# Nanobody variants against a bacterial probable Fe(2+)-trafficking protein

Target, the probable Fe(2+)-trafficking protein: MSRTVMCRKYHEELPGLDRPPYPGAKGEDIYNNVSRKAWDEWQKHQTMLINERRLNMMNAEDRKFLQQEMDKFLSGEDYAKADGYVPPSA

Starting nanobody (VHH): QLQLVESGGGLVQAGGSMRLSCAASGSVSGYTMGWHRQAPGKQRELVAAIIAGNANYDDSVKGRFTISRDNTKNTVYLQMNSLKVEDTAVYYCARPAVWLSPPDAYWGQGTQVTVSS

Co-folded model of the target and the binder:
Amino acid sequence: MSRTVMCRKYHEELPGLDRPPYPGAKGEDIYNNVSRKAWDEWQKHQTMLINERRLNMMNAEDRKFLQQEMDKFLSGEDYAKADGYVPPSA
Amino acid sequence: QLQLVESGGGLVQAGGSMRLSCAASGSVSGYTMGWHRQAPGKQRELVAAIIAGNANYDDSVKGRFTISRDNTKNTVYLQMNSLKVEDTAVYYCARPAVWLSPPDAYWGQGTQVTVSS
């Protein structure tokens, strides 16, 4: 069985990546906190962004845009909505 | 952990052609892969990048260099045509993060390309 991580995006234990996708602190953060499922979905989304917006990897602004979109996509922010929900006490 | 090994460099006359190879110990599919070069006394510069079948080039090499990859062999190529003396440099293969920062990339050891007039 592959290693699992508590995925930041889905808030559940899911299979993780076999190695950090990049070296350094961001690569380790993804390795420890992002599931293979979320990572694969990001890679598909990244491809769509590059094609739809005709991004140029030689352009620093386009690279910053992709970095920002990656951070948002892999974020667990959608789970914050449960934070304000309080079910009725029985 | 990811190992990148460049090969194919050497001495070539101006106007000539050369193909560099970058063998990866892991998948190159789905990642940005790039070729950088560093001339003596200069900073390392990105010359070509490929992701999802899209290739981008620095203006100084556009029309002369072609980046490609073979995902079944985990290998990235740089075909260099119409070489000029100013193309002389150590060429490095990289799997950078999207932001292409040196601390955030796996790098190869480099291969020397020398273009003589």

The site on the target combines a proline-rich loop (R19 to G24), helical surfaces that include Q43, Q46, I50, R63, L66, Q67 and M70, and a loop carrying M57 and M58. In the starting design, the binder's CDR2 lies against target I50 and the methionine loop, while CDR3 reaches from the proline-rich loop to the helix bearing target R63. Residues are numbered sequentially along each chain, not by an antibody scheme, and all edits are in the binder.

All structures and binding effects here are computed and would need to be confirmed by experiment.

## CDR2 and the methionine loop

N54P+N56H lowers predicted affinity relative to the starting design. Binder N54 had rested on target I50 and hydrogen-bonded to target N51, and proline keeps neither contact. Binder H56 still lies against target M57 but lacks the asparagine's hydrogen bond to its backbone. New contacts in CDR1 and CDR3 apparently do not make up for a looser CDR2, although the two edits cannot be judged separately.

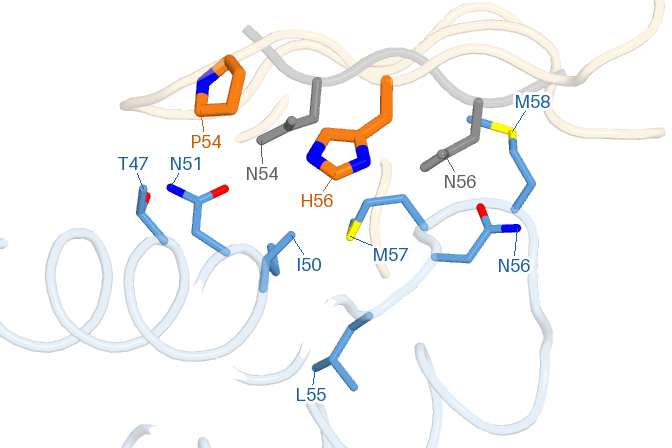
N54P+N56H near target T47, I50, N51 and M57, with old side chains in gray, new ones in orange and target residues in blue. Dashes in these pictures mark polar contacts in a single prediction; a bond that most other predictions lack is treated as absent in the text.

## CDR3 and its surroundings

With A105V, predicted binding is weaker than for the starting design. Alanine and valine both only graze target P23, and binder V98 gains a contact with target R63. These contacts do not explain the decline.

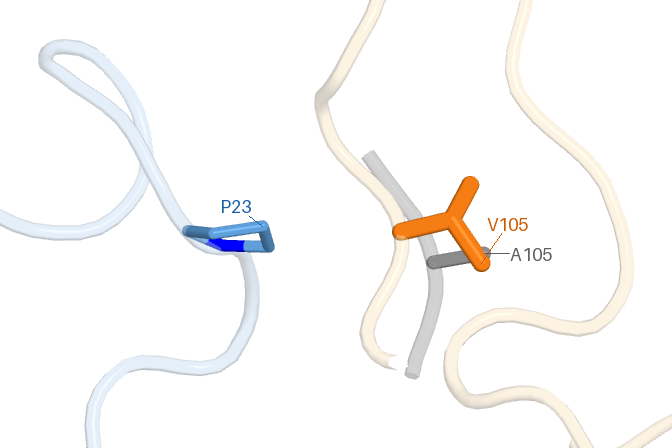
A105V beside target P23.

D104F makes predicted affinity much lower. Binder D104 sits at the rim of the interface, just brushing target Y22 and P23. The variant cannot be placed reliably on the target, so its contacts are unknown. Exchanging a small charged group for an aromatic ring may disturb the shape of CDR3.

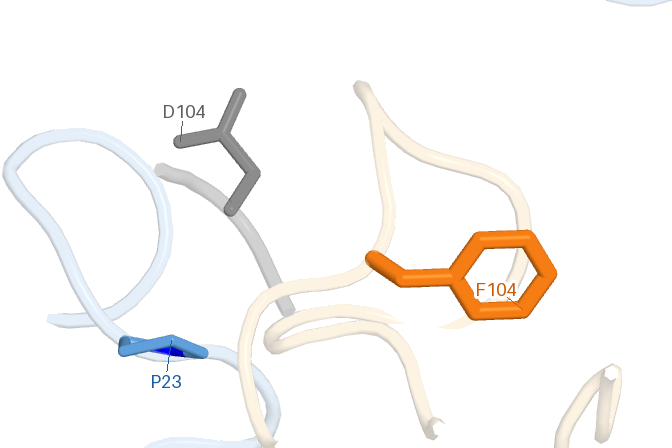
D104F near target P23, with the variant superimposed on the earlier design's pose.

Predicted affinity decreases sharply with L100H. The binder's leucine lies against target R63, whose long aliphatic stem can accommodate a nonpolar neighbour. The more polar histidine ring may suit that surface poorly, but the variant yields no dependable binding geometry to support this reading.

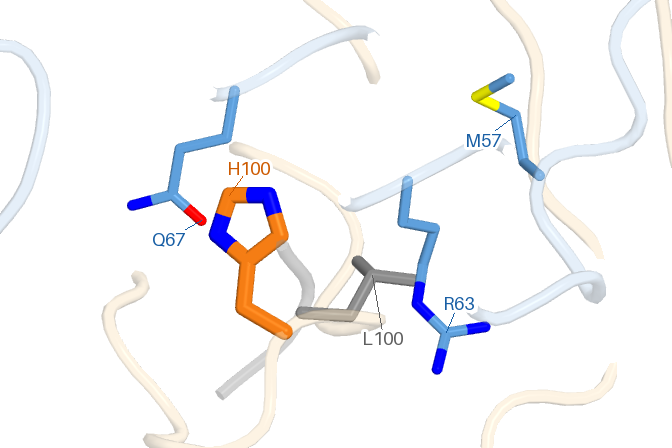
L100H with target M57, R63 and Q67.

R95V+D104Q leaves predicted affinity about the same. V95 loses the arginine's hydrogen bond to the backbone of target P21, and Q104 only skims target residues 22 to 26. The links from binder G30 to target Q43 and from binder W99 to target Q67 also disappear, while binder L2 and S27 engage target R19. Gains and losses may offset each other, and the starting design is retained.

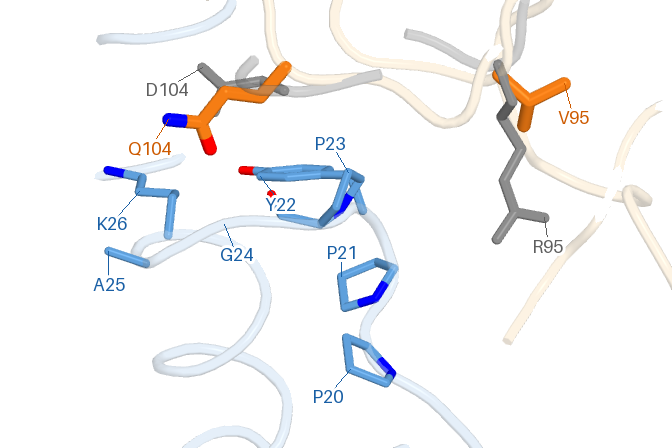
R95V+D104Q along the target segment from P20 to K26.

## The CDR2 and CDR3 flanks

For N54V+P96M, predicted binding is stronger, and this variant becomes the best design so far. Binder V54 gives up the hydrogen bond to target N51 but stays against target I50, a natural partner for a small hydrophobic side chain. Binder M96, like the proline before it, has only marginal contact with target Y22. Either a better nonpolar match or a change in CDR3 flexibility could be responsible.

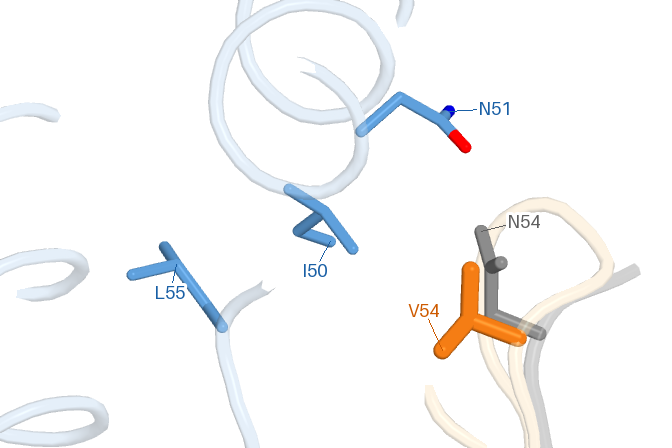
N54V next to target I50, N51 and L55.

Adding A105Y increases predicted affinity, and the edit is carried forward. The tyrosine approaches target P23 as lightly as the alanine did. Elsewhere, binder R95 now rests on target Y22, and binder L100 loses its packing with target R63. The direct contacts do not account for the gain, which may reflect a small repositioning of CDR3.

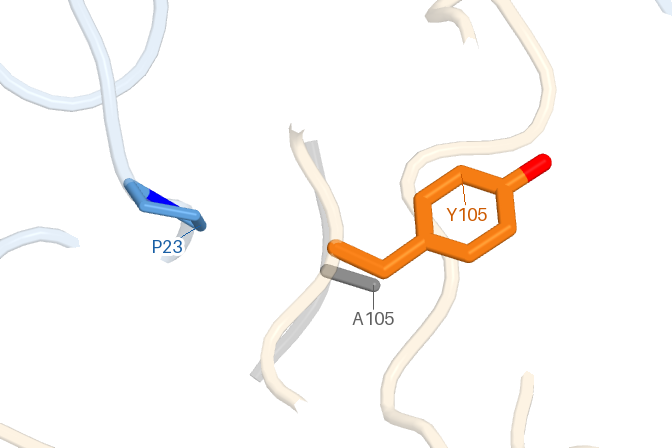
A105Y beside target P23.

A49M+D104V has lower predicted affinity than the best design so far. Both side chains gain packing, binder M49 with target M57 and M58, and binder V104 with target Y22 and P23. However, binder I51 leaves target M57, and binder N56 trades its hydrogen bond to that residue's backbone for one to target N56. The added packing may come at the expense of a better CDR2 arrangement, though neither edit is tested alone.

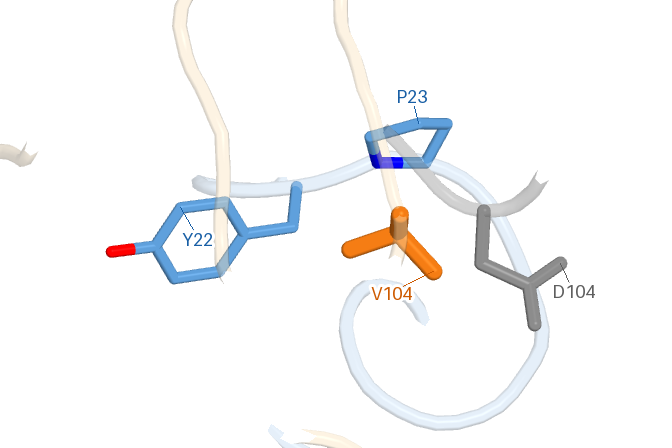
D104V with target Y22 and P23.

Predicted binding is far weaker with D104W. The aspartate makes only glancing contact with target Y22 and P23, and the tryptophan variant has no reliable modelled placement. Together with D104F, this suggests that the position tolerates large aromatic rings poorly, even though it lies at the edge of the site.

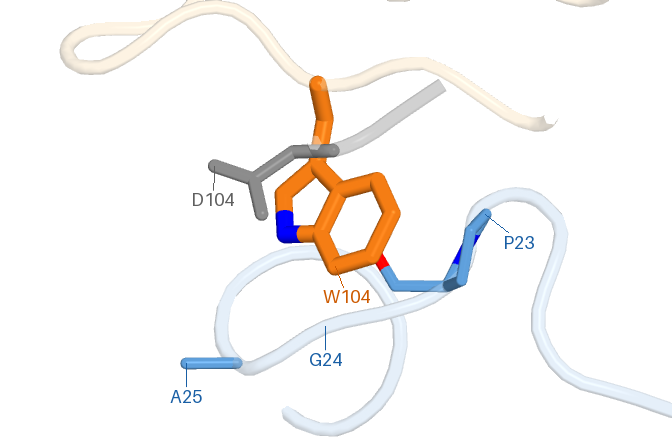
D104W near target P23, G24 and A25.

## Around target M57 and M58

T32L+P103E gives higher predicted affinity, and both edits join the best design so far. In CDR1, leucine settles against target M57, which threonine scarcely reached, and binder I51 gains contact with target Q46. In CDR3, E103 comes just within reach of target P23, where proline had no consistent contact. Pairing leucine with a flexible, nonpolar methionine is a plausible source of the gain, but E103 may also contribute.

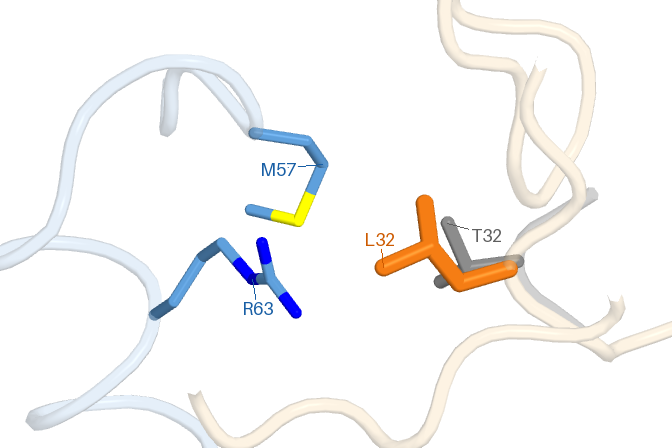
T32L with target M57 and R63.

With Y57W, predicted affinity decreases greatly. Both the tyrosine and the tryptophan at this CDR2 position lie at the fringe of target M58, so the contacts leave the loss unexplained. The larger ring might fit poorly within the nanobody itself.

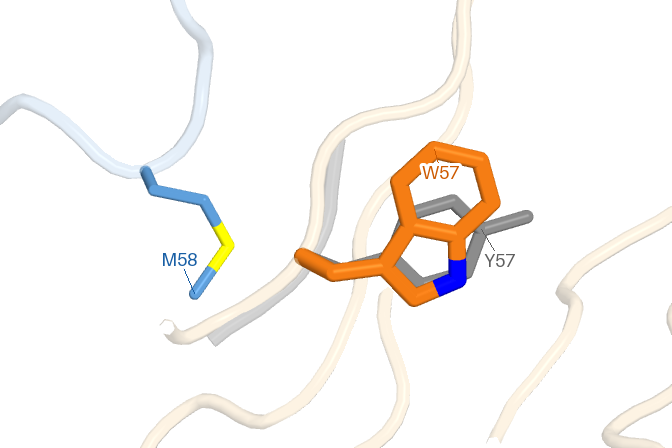
Y57W beside target M58.

## Binder position 106 and the proline-rich loop

Y106I makes predicted binding much weaker. Binder Y106 lays its ring against target Y22 and P23 and hydrogen-bonds to the backbone of target P20. Isoleucine keeps only the contact with target P23. Aromatic rings pack well against proline, and a branched aliphatic side chain offers neither that flat face nor a polar group.

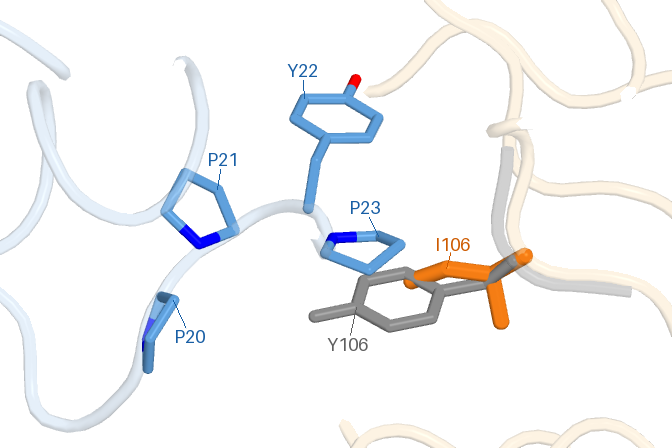
Y106I against target P20, P21, Y22 and P23.

Predicted affinity is also much lower for Y106M. Methionine reaches both target Y22 and P23, but the hydrogen bond to target P20 is gone. Binder L100 picks up target P23, while binder G30 and V98 lose their contacts with target Q43 and L66, respectively. Nonpolar contact with this loop thus seems insufficient to replace the tyrosine.

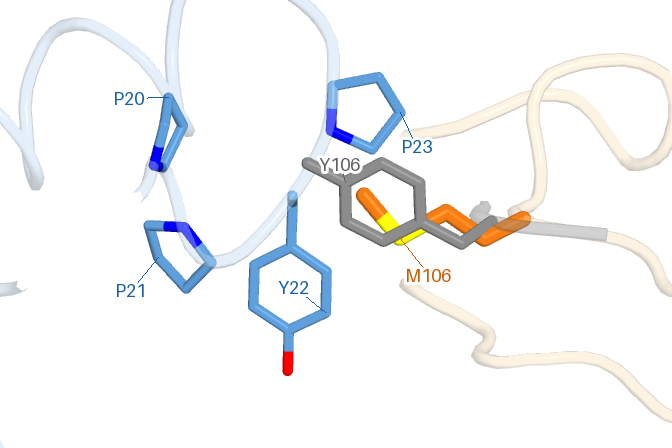
Y106M beside the target loop from P20 to P23.

Y106L decreases predicted affinity, though less severely than the previous two edits. Like isoleucine, leucine retains only target P23. Here binder M96 gains a backbone hydrogen bond to target Y22 and binder W99 meets target W39, which may soften the loss. All three replacements lack the ring and the bond to target P20, and binder Y106 stays.

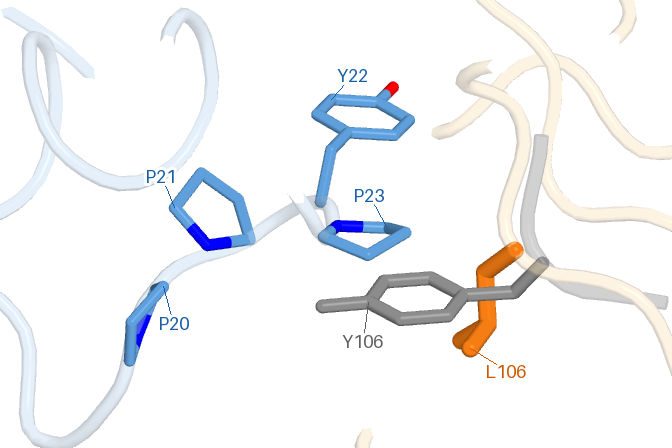
Y106L with target residues P20 to P23.

## The CDR3 tip and the target helices

I51V+W99V shows weaker predicted binding than the best design so far. Binder W99 spans target Y22, K26, Q67 and M70 and makes a backbone hydrogen bond to target R63, whereas V99 keeps only target Q67. In CDR2, V51 holds target I50 and M57 but no longer reaches target Q46. Both edits shrink a side chain, and the reduced coverage probably underlies the result.

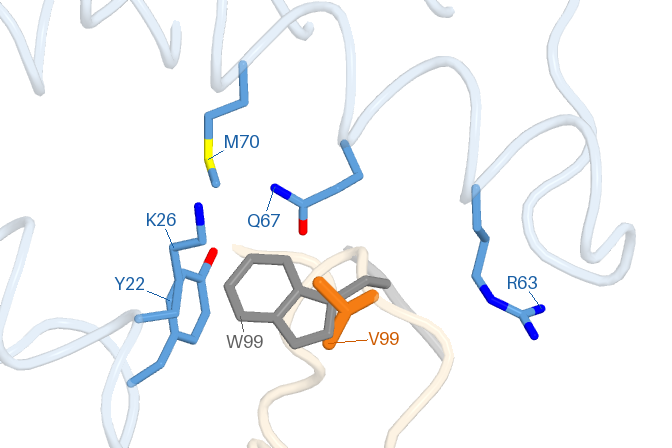
W99V among target Y22, K26, R63, Q67 and M70.

For W99L+L100M, predicted affinity is lower. Binder L99 maintains contact with target K26 and Q67 but loses target Y22, M70 and the backbone bond to target R63. Binder L100 had been seated on target A60 and R63, and methionine merely brushes target Q67. This again fits a need for the broad tryptophan ring, although the change at position 100 may share the cost.

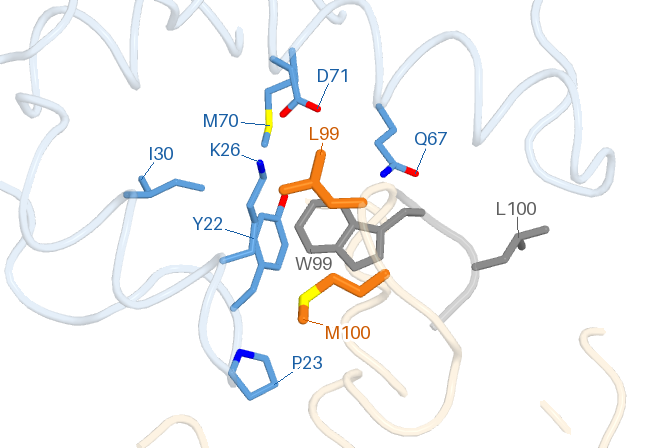
W99L+L100M near target Y22, K26, Q67 and M70.

V98L increases predicted affinity and is carried forward. The residue keeps its backbone hydrogen bond to target R63 and its contact with target L66, and now extends to target Q67 and M70. Binder L32 also gains contact with target R63. One extra carbon appears to fill more of the space along this helix without displacing the backbone.

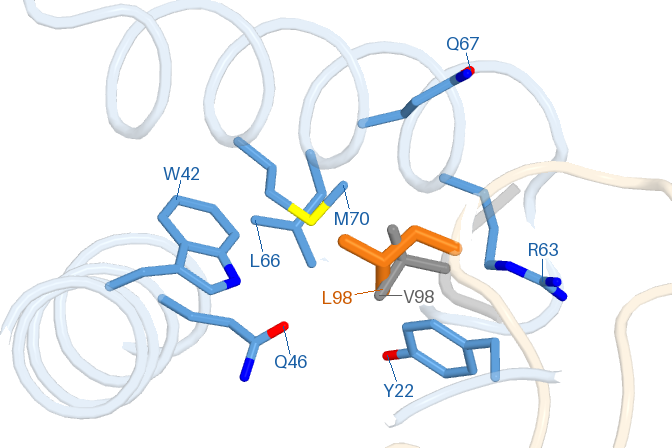
V98L among target residues including R63, L66, Q67 and M70.

With I51L+Y105V, predicted binding is far weaker. Binder L51 meets the same target residues as isoleucine: Q46, I50 and M57. Binder Y105, however, hydrogen-bonds to target R63 in the best design so far, and valine only grazes target P23. Binder L32 and A97 also lose target R63, and binder R95 comes off target Y22. Disruption around the target arginine is a likely cause, though an effect of I51L cannot be excluded.

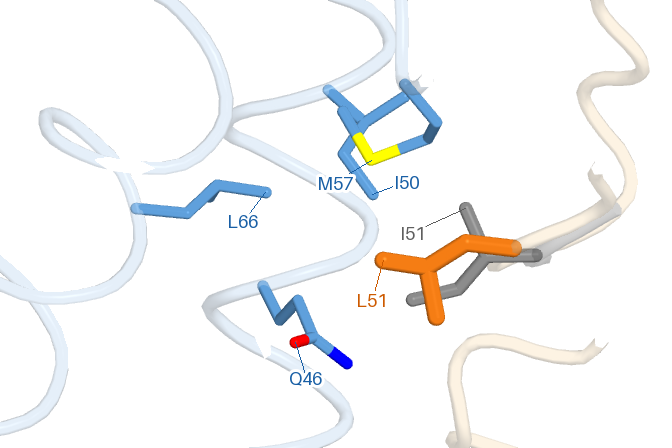
I51L with target Q46, I50, M57 and L66.

L98P lowers predicted affinity. Proline preserves the packing with target L66, Q67 and M70 and adds target Y22. Yet the backbone hydrogen bonds from binder positions 97 and 98 to target R63 are lost, as is binder L32's contact with it. Proline's constrained ring may hold the loop in a shape that no longer receives the arginine.

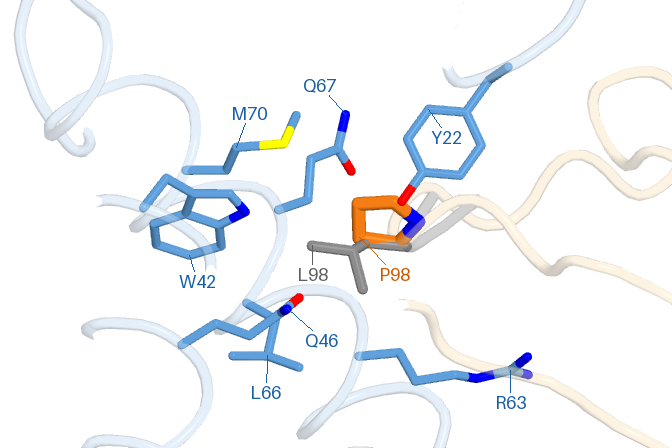
L98P among target residues including Y22, R63, L66, Q67 and M70.

## The complete interface

The best design overall carries T32L+N54V+P96M+V98L+P103E+A105Y. Its predicted binding is much stronger than that of the starting design, and its interface is modelled with confidence.

Final nanobody: QLQLVESGGGLVQAGGSMRLSCAASGSVSGYLMGWHRQAPGKQRELVAAIIAGVANYDDSVKGRFTISRDNTKNTVYLQMNSLKVEDTAVYYCARMALWLSPEDYYWGQGTQVTVSS

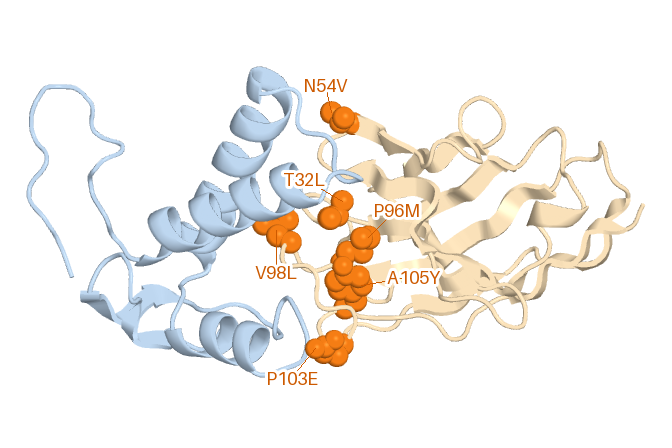
The whole final complex, with the target in pale blue, the binder in pale orange and side chains that differ from the start as orange spheres.

The predictions favor a hydrophobic CDR3 tip, with binder L98 against target L66, Q67 and M70, binder W99 bridging target Y22 and M70, and binder L100 on target A60 and R63. Target R63 also takes hydrogen bonds from binder Y105 and the backbone of binder A97 and L98. At the proline-rich loop, they favor tyrosine at binder position 106, which combines ring packing with a bond to the target backbone. Binder R95 bonds to this loop too, but appears replaceable when accompanied by D104Q.

On the other flank, the favored pattern is aliphatic side chains at binder positions 32, 51 and 54 around target I50 and M57, with binder N56 bonded to the backbone of target M57. The evidence for this pattern comes from paired edits.

In the binder, the predictions disfavor large aromatics at 104, tryptophan at 57, histidine at 100, proline at 98, valine at 105, aliphatic residues at 106 and probably smaller side chains at 99. Added packing seems most useful when it leaves the existing backbone hydrogen bonds intact.